Mutations in a nanobody designed against human C2orf69

The target was human mitochondrial protein C2orf69: SSCSQARTMNPGGSGGARCSLSAEVRRRQCLQLSTVPGADPQRSNELLLLAAAGEGLERQDLPGDPAKEEPQPPPQHHVLYFPGDVQNYHEIMTRHPENYQWENWSLENVATILAHRFPNSYIWVIKCSRMHLHKFSCYDNFVKSNMFGAPEHNTDFGAFKHLYMLLVNAFNLSQNSLSKKSLNVWNKDSIASNCRSSPSHTTNGCQGEKVRTCEKSDESAMSFYPPSLNDASFTLIGFSKGCVVLNQLLFELKEAKKDKNIDAFIKSIRTMYWLDGGHSGGSNTWVTYPEVLKEFAQTGIIVHTHVTPYQVRDPMRSWIGKEHKKFVQILGDLGMQVTSQIHFTKEAPSIENHFRVHEVF

The starting nanobody, numbered sequentially along its chain, was: QVQLQESGGGLVQPGSSLRLSCAASGFTFSKYDMHWVRQAPGKGPEWVSAISYGGSMTDYATSVKGRFSISRDNPSKTLYLQMNSLRPEDSAVYYCAKDKHPYWKESEFDHRGQGTQVTVSS

Computed backbone of the complex, before any changes:
């Protein structure tokens, strides 16, 4: 085995499961994009990409046919994941005096779990821009937030525009980086240095013939289709504090769809998952405003909610469970397809089971 | 009944140091993150610093980072703020604030003390 910790991967929380997930990550292209601007160039986010495996190899082997006869890549599915509190890159979590105990839920490990759940999808982890006390995630670029990251939702913050532009810029950056990785498919130090190699993005000619300036002589090179917005579809997943981003998007739907590009992006969203949402503030953890939910219901997006007693049965935060029920009830009454589950109901509330929702949703 | 009593403020010259203290009672101090918040005349409250319940993690507003140091002594139920290289814009009433939630669930204020005045002027 190439990894001292990598013997088995058990979604039920066994310590041996990380090795199997690490091997899966090594087979997929993994990029860390350290500074991706959104709509405002002063607002950037870090993204982690785990690319879909095994697509497009025959297209890399074709002679340089004229572009009009080149086969189009198949439509892509992209999963956008917004992490919760505590979650960071593995190395940062292991150095943290309190967060190290949750290292199994690092951004990399969750990306690998999601890759197994969505095996034909590109997995994007979209990191918050600020962490209070180095542990509480604050999505300042997506929603008006207080100093602790609790949201104040409104209809015009610009979360949709920020997300859309973030994706446009991330896809362009990843196209350049993945083209270079085709020449150097999966060497042993690629994860950290790949994420650092994004700054070699000096030319944006990756659409078209420039992608093929790399040599085909490297027989170990695996060809990947770079991320592309053309005919792409999306699943959005929020976990814990990350759910505030999904909630803000709901508040913005009516105004955001007035922009042609944003409306097209909204129409490309197939499914949204709320995983164990929770935050401070005493209310508004789940969207319960009928006027907002009526706009959401018109989209036809498939809705999944997955909660645990950690959030919905907390006596100090009793509004969360009530709001979750109301959210599900209103959307069901509006005719949306909603799947809702409460997990670990026979176990005491725990942070462990809060994170384990990733394994059972 | 939660009680927070700040002390240690005063009138000082620019470049000076002060150490603020906050005596806590009425709750299990070691279960809660603690904060310093300040408010200058005519301005809204400004968060200054936070420290985790066990004392191992600290965070600071950009305006004070590198100059201020937060600490706590859980046995004596006391929170501290060491303020170095003080500037006129640091002048404010400084409040000790208790986080609402025990341990590391979420971060939100629920109580603050009466405050201690810090004035930095020539």
């Amino acid at each position: 085995s190439s990894c001292s910790q990598a013997r088995t991967m058990n979604p039920g929380g066994s310590g041996g499961a990380r090795c199997s997930l690490s091997a899966e990550v090594r087979r997929r292209q993994c990029l860390q994009l350290s500074t991706v601007p959104g709509a405002d160039p002063q607002r950037s986010n870090e993204l982690l990409l785990l690319a879909a495996a095994g697509e497009g190899l025959e297209r890399q082997d074709l002679p340089g046919d004229p572009a009009k006869e080149e086969p189009q890549p198949p439509p892509q599915h992209h999963v956008l994941y917004f992490p919760g509190d505590v979650q960071n890159y593995h190395e940062i979590m292991t150095r943290h005096p309190e967060n190290y105990q949750w290292e199994n839920w690092s951004l990399e490990n969750v990306a690998t779990i999601l890759a197994h759940r969505f095996p034909n999808s590109y997995i994007w982890v979209i990191k918050c821009s600020r962490m209070h006390l180095h542990k509480f995630s604050c999505y300042d670029n997506f929603v008006k937030s207080n100093m602790f990251g609790a949201p104040e939702h409104n209809t015009d913050f610009g979360a949709f525009k920020h997300l859309y532009m973030l994706l446009v810029n991330a896809f362009n950056l990843s196209q350049n980086s993945l083209s270079k990785k085709s020449l150097n498919v999966w060497n042993k130090d690629s994860i950290a240095s790949n994420c650092r190699s994004s700054p070699s993005h000096t030319t944006n000619g990756c659409q078209g013939e420039k992608v093929r300036t790399c040599e085909k002589s490297d027989e170990s090179a695996m060809s990947f289709y770079p991320p592309s917005l053309n005919d792409a579809s999306f699943t959005l997943i929020g976990f814990s504090k990350g759910c505030v981003v999904l909630n803000q998007l709901l508040f913005e739907l009516k105004e955001a769809k007035k922009d042609k590009n944003i409306d097209a992006f909204i129409k490309s969203i197939r499914t949204m998952y709320w995983l164990d949402g929770g935050h401070s503030g005493g209310s508004n953890t789940w969207v319960t405003y009928p006027e907002v939910l009526k706009e959401f219901a018109q989209t036809g997006i498939i809705v999944h909610t997955h909660v645990t007693p950690y959030q919905v049965r907390d006596p100090m935060r009793s509004w969360i469970g009530k709001e979750h029920k109301k959210f599900v009830q209103i959307l069901g009454d509006l005719g949306m397809q909603v799947t809702s589950q409460i997990h670990f109901t026979k176990e005491a509330p725990s942070i462990e089971n809060h994170f384990r929702v990733h394994e059972v949703f | 009944q939660v009680q927070l009593q700040e002390s240690g403020g005063g009138l000082v010259q620019p470049g000076s140091s002060l150490r603020l203290s906050c005596a806590a009672s009425g709750f299990t101090f070691s279960k809660y993150d603690m904060h310093w918040v300040r408010q200058a005349p005519g301005k809204g409250p400004e968060w200054v610093s936070a420290i985790s319940y066990g004392g191992s993690m600290t965070d600071y507003a950009t305006s004070v980072k590198g100059r201020f140091s937060i600490s706590r002594d859980n046995p004596s139920k006391t929170l501290y703020l060491q303020m170095n290289s003080l500037r006129p814009e640091d002048s404010a009433v400084y409040y000790c604030a208790k986080d609402k939630h025990p341990y590391w669930k979420e971060s939100e204020f629920d109580h603050r003390g009466q405050g201690t005045q810090v004035t930095v002027s020539s």

Every structure and binding effect described here was predicted by computation, not measured.

The first design combined S56V and D59Y in CDR2 and was predicted to be highly damaging. In the starting template, S56 lay against target P97, and D59 hydrogen-bonded to the backbone of target L133. The mutant could not be placed reliably, possibly because tyrosine was too large to keep that bond, though valine may share the blame.

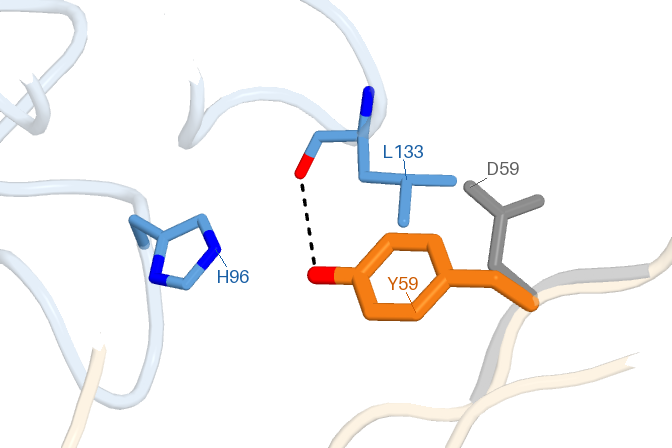
D59Y near target H96 and L133 (blue), with the old binder overlaid on the new pose, the old side chain gray and the new one orange. Dashes in these pictures mark polar contacts in a single prediction; only those that persist from model to model count as bonds in the text.

G54E, P102Y and F109W together made binding less likely, by the model. Of the original residues, only F109 in CDR3 had steady partners, target M147 and F148. Tryptophan may have crowded this hydrophobic patch, but without a dependable pose the cause stayed open.

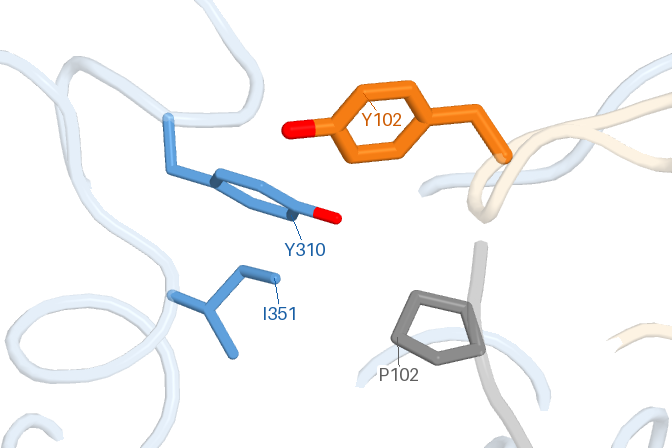
P102Y near target Y310 and I351, with the old binder overlaid on the new pose.

The combination of G54S, D59N and F109Y was predicted to be advantageous and became the template. Where glycine had no steady contact, S54 hydrogen-bonded to target E98 through both backbone and side chain. Position 59 traded its bond to the target L133 backbone for one to target H132, while Y109 kept target F148 but left M147. The added bonds to E98 plausibly helped, although no mutation was tested alone.

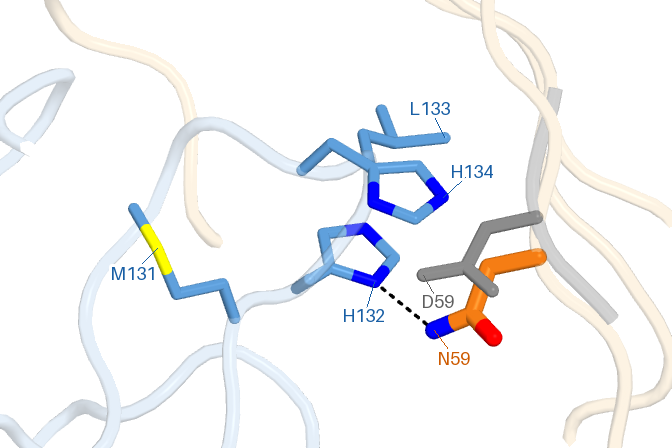
D59N beside target M131, H132, L133 and H134.

With S54G, N59D and E108K, the nanobody was far less likely to bind, by the model, and had no reliable pose. The two reversions removed side chains that bonded to target E98 and H132, and lysine reversed the charge of a CDR3 residue resting on target S280. Since the start had docked with G54 and D59, E108K was a reasonable but unproven suspect.

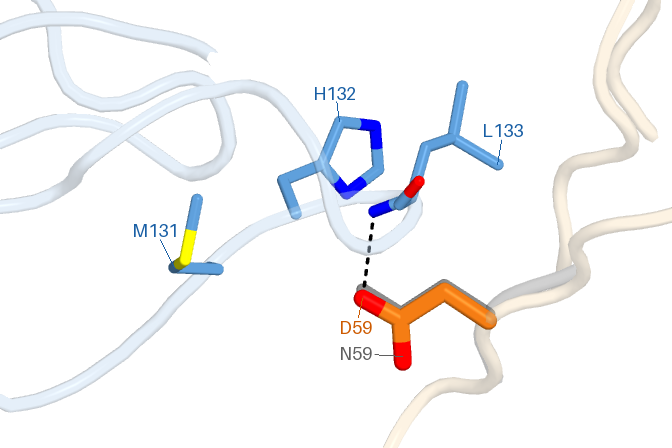
N59D beside target M131, H132 and L133.

H101W, alone in CDR3, was predicted to be severely damaging. Histidine had rested against target M316 and R317. No trustworthy complex emerged with tryptophan, suggesting that its fused rings did not fit there.

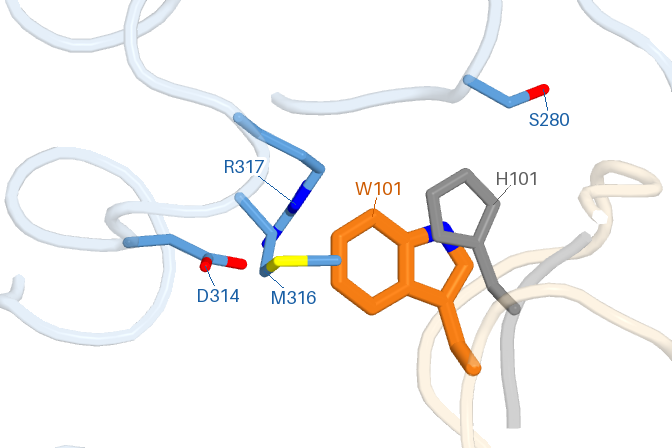
H101W among target S280, D314, M316 and R317.

H101Y at the same position made binding far more likely, by the model, and was carried forward. Tyrosine kept the contacts with target M316 and R317, and binder W104 gained a hydrogen bond to target N99. A single six-membered ring may have lain better along the methionine and arginine side chains, helping to position the loop.

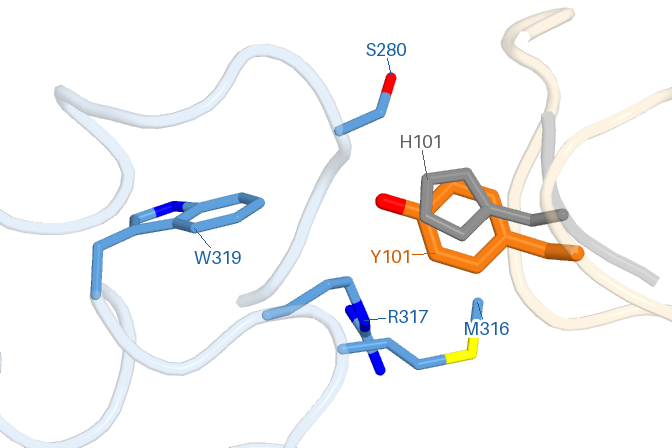
H101Y among target S280, M316, R317 and W319.

Pairing M57S with E106T was predicted to be damaging. In CDR2, methionine's packing against target H96, L133 and H134 gave way partly to hydrogen bonds. In CDR3, threonine removed a negative charge near target D85 but lost contact with target H279. Binder Y101 also left target R317, and although W104 gained contacts, the packing lost may have mattered more.

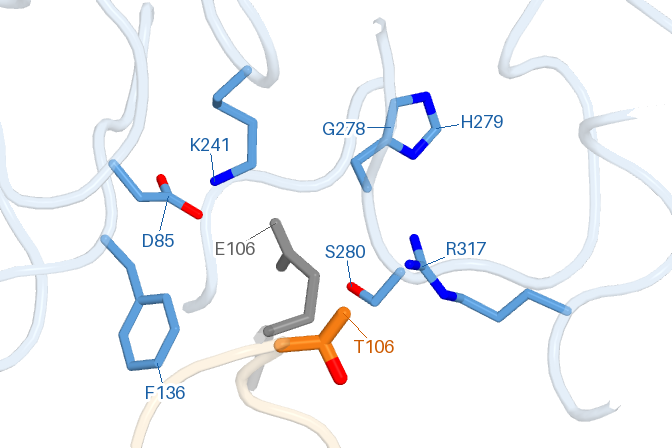
E106T with target D85, H279, S280 and neighbouring residues.

The single CDR1 mutation D33S left the design much less likely to bind, by the model. Aspartate had touched target L133 and formed a salt bridge with target K135. Neutral serine could not supply that charge pair, which probably explained why no convincing pose was found.

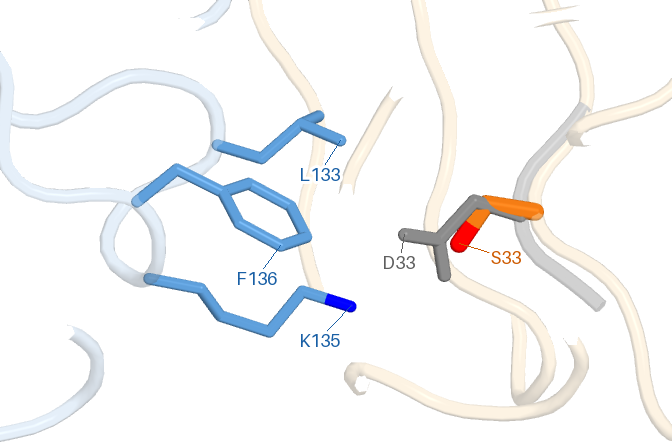
D33S near target L133, K135 and F136.

A50D with E108S was predicted to be strongly damaging. In CDR2, D50 kept alanine's contact with target L133 and added a hydrogen bond to target H132, but placing a charge against leucine may have been costly. S108 lost target S280 and only grazed F148, while binder S56 lost its bond to target E98. Either mutation could have been responsible.

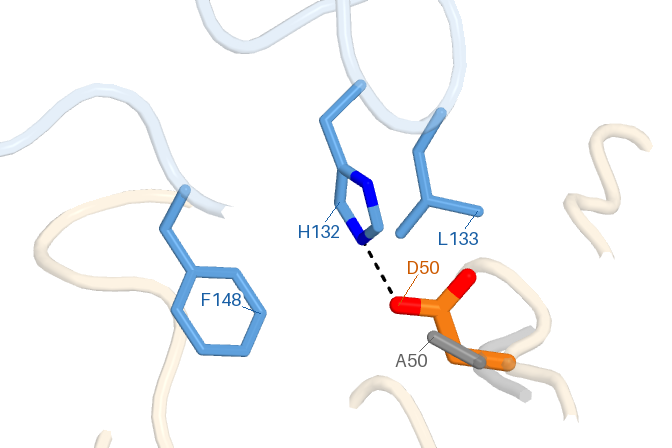
A50D near target H132, L133 and F148.

A50S and E106S gave a design that was more likely to bind, by the model, and it became the template. S50, small and neutral, stayed against target L133. S106 hydrogen-bonded to the backbone of target S280 and presumably relieved glutamate's repulsion from target D85. Binder N59 also gained a bond to the target L133 backbone, though a few packing contacts elsewhere were lost. The credit belonged to the pair.

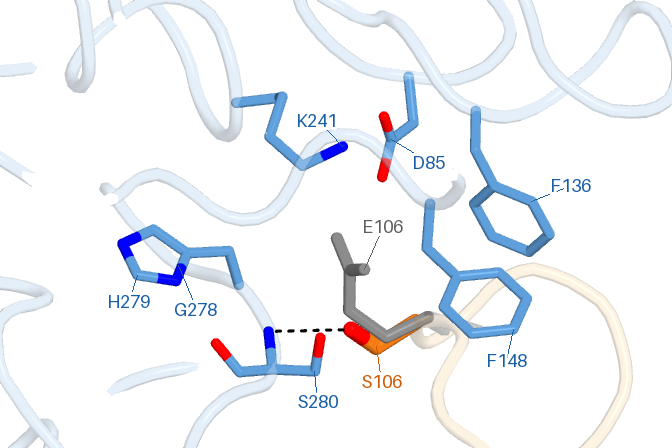
E106S with target D85, H279, S280 and neighbouring residues.

Combining S50A with S54N was predicted to be very damaging, and the binding mode became uncertain. S50 had touched target L133, and S54 had bonded to target E98. Because earlier templates had accommodated A50, the likelier problem was the longer asparagine disturbing the bonds to E98.

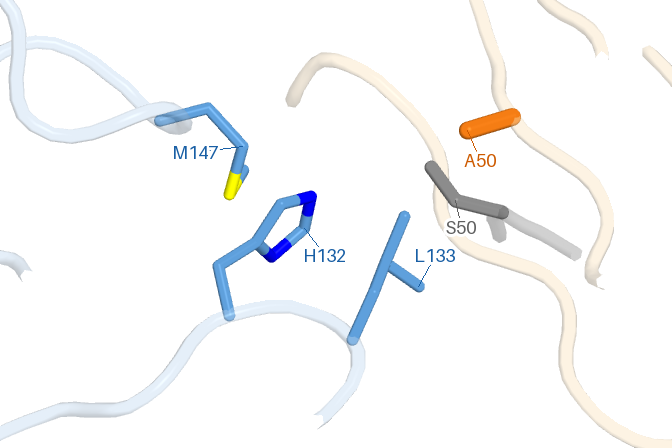
S50A near target H132, L133 and M147.

A design carrying D33M and S107W was far less likely to bind, by the model, and could not be docked with confidence. Methionine removed the charge that paired with target K135. Tryptophan replaced a small CDR3 serine that sat against target F136 and F148 and bonded through its backbone to target S280. Lost attraction and crowding were both plausible causes.

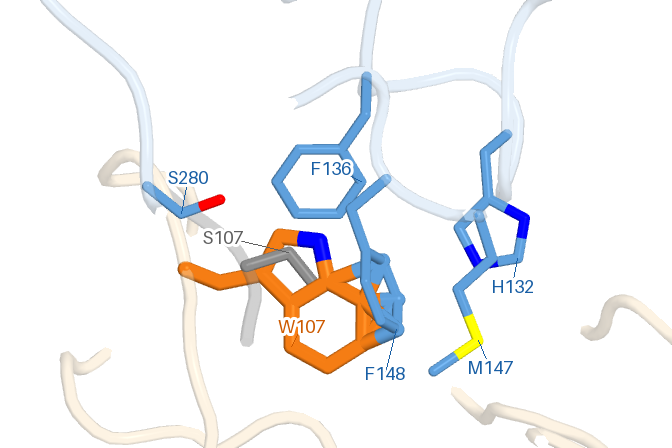
S107W among target H132, F136, M147, F148 and S280.

On its own, Y53D in CDR2 was predicted to be highly damaging. Tyrosine had leaned on target E98, whereas aspartate put a like charge beside it. Binder S52 and S54 both lost their hydrogen bonds to E98, suggesting that repulsion had disrupted the neighbouring polar contacts. New packing elsewhere did not compensate.

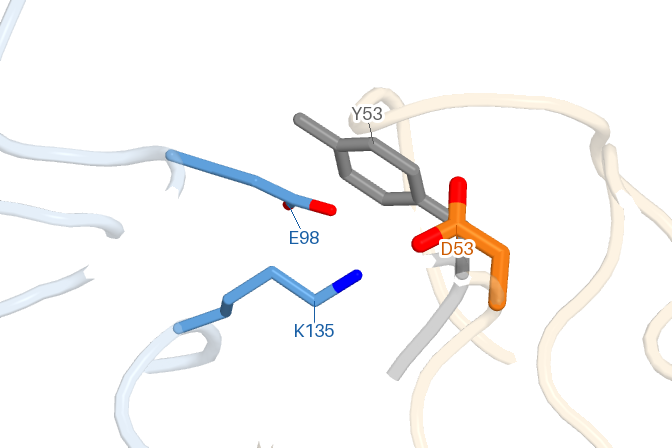
Y53D near target E98 and K135.

Together, H35L, I51F and Y101V made binding much less likely, by the model. H35 in CDR1 had contacted target F148, I51 in CDR2 had only brushed target L133, and Y101 had lain against target M316 and R317. Valine may have been too short to replace that ring, but with no reliable pose the effects could not be separated.

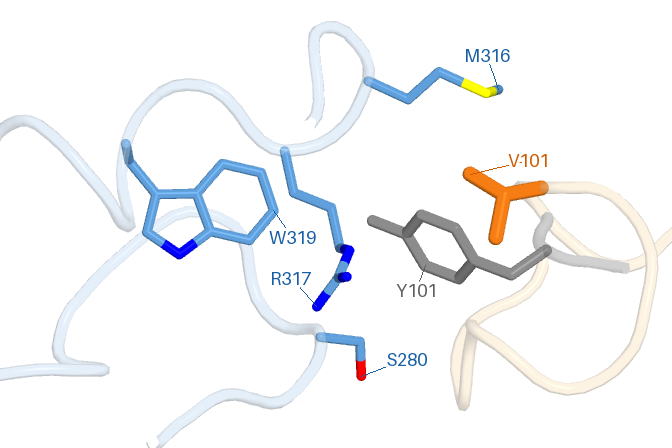
Y101V among target S280, M316, R317 and W319.

The best design overall carried A50S, G54S, D59N, H101Y, E106S and F109Y, and was far more likely to bind than the start, by the model: QVQLQESGGGLVQPGSSLRLSCAASGFTFSKYDMHWVRQAPGKGPEWVSSISYSGSMTNYATSVKGRFSISRDNPSKTLYLQMNSLRPEDSAVYYCAKDKYPYWKSSEYDHRGQGTQVTVSS

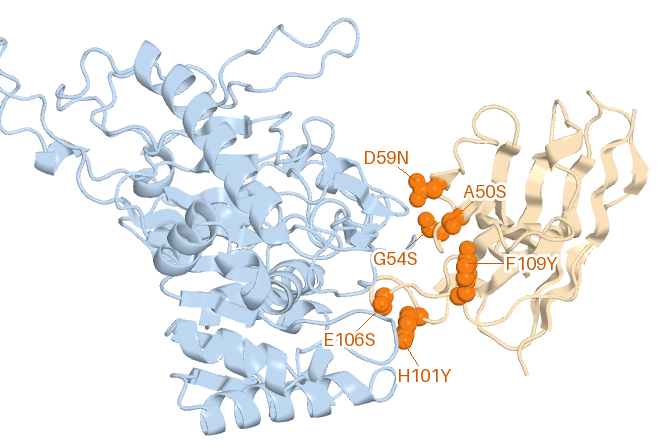
The final complex, with the target pale blue, the binder pale orange and side chains that differ from the start as orange spheres.

For this target, the predictions favored small hydrogen-bonding side chains around its E98, supplied by binder S52, S54 and S56, with neutral Y53 alongside. They favored an acid at binder position 33 facing target K135, and tyrosine at binder position 101 against target M316 and R317. With less direct evidence, they also favored serines at binder positions 50 and 106, facing target L133 and S280 respectively, and N59 bonding to target H132. The remaining packing came largely from binder W104 against target V86, W102 and I351, binder M57 against target H96 and H134, and binder H35, W47, S107 and Y109 around target M147 and F148.

The clearest things to avoid, according to the predictions, were an acid at binder position 53, loss of the charge at 33, and tryptophan at 101. Larger residues at 54, bulky rings at 59 or 107, a charge at 50 and replacement of E108 also looked unfavorable, but were seen only alongside other mutations.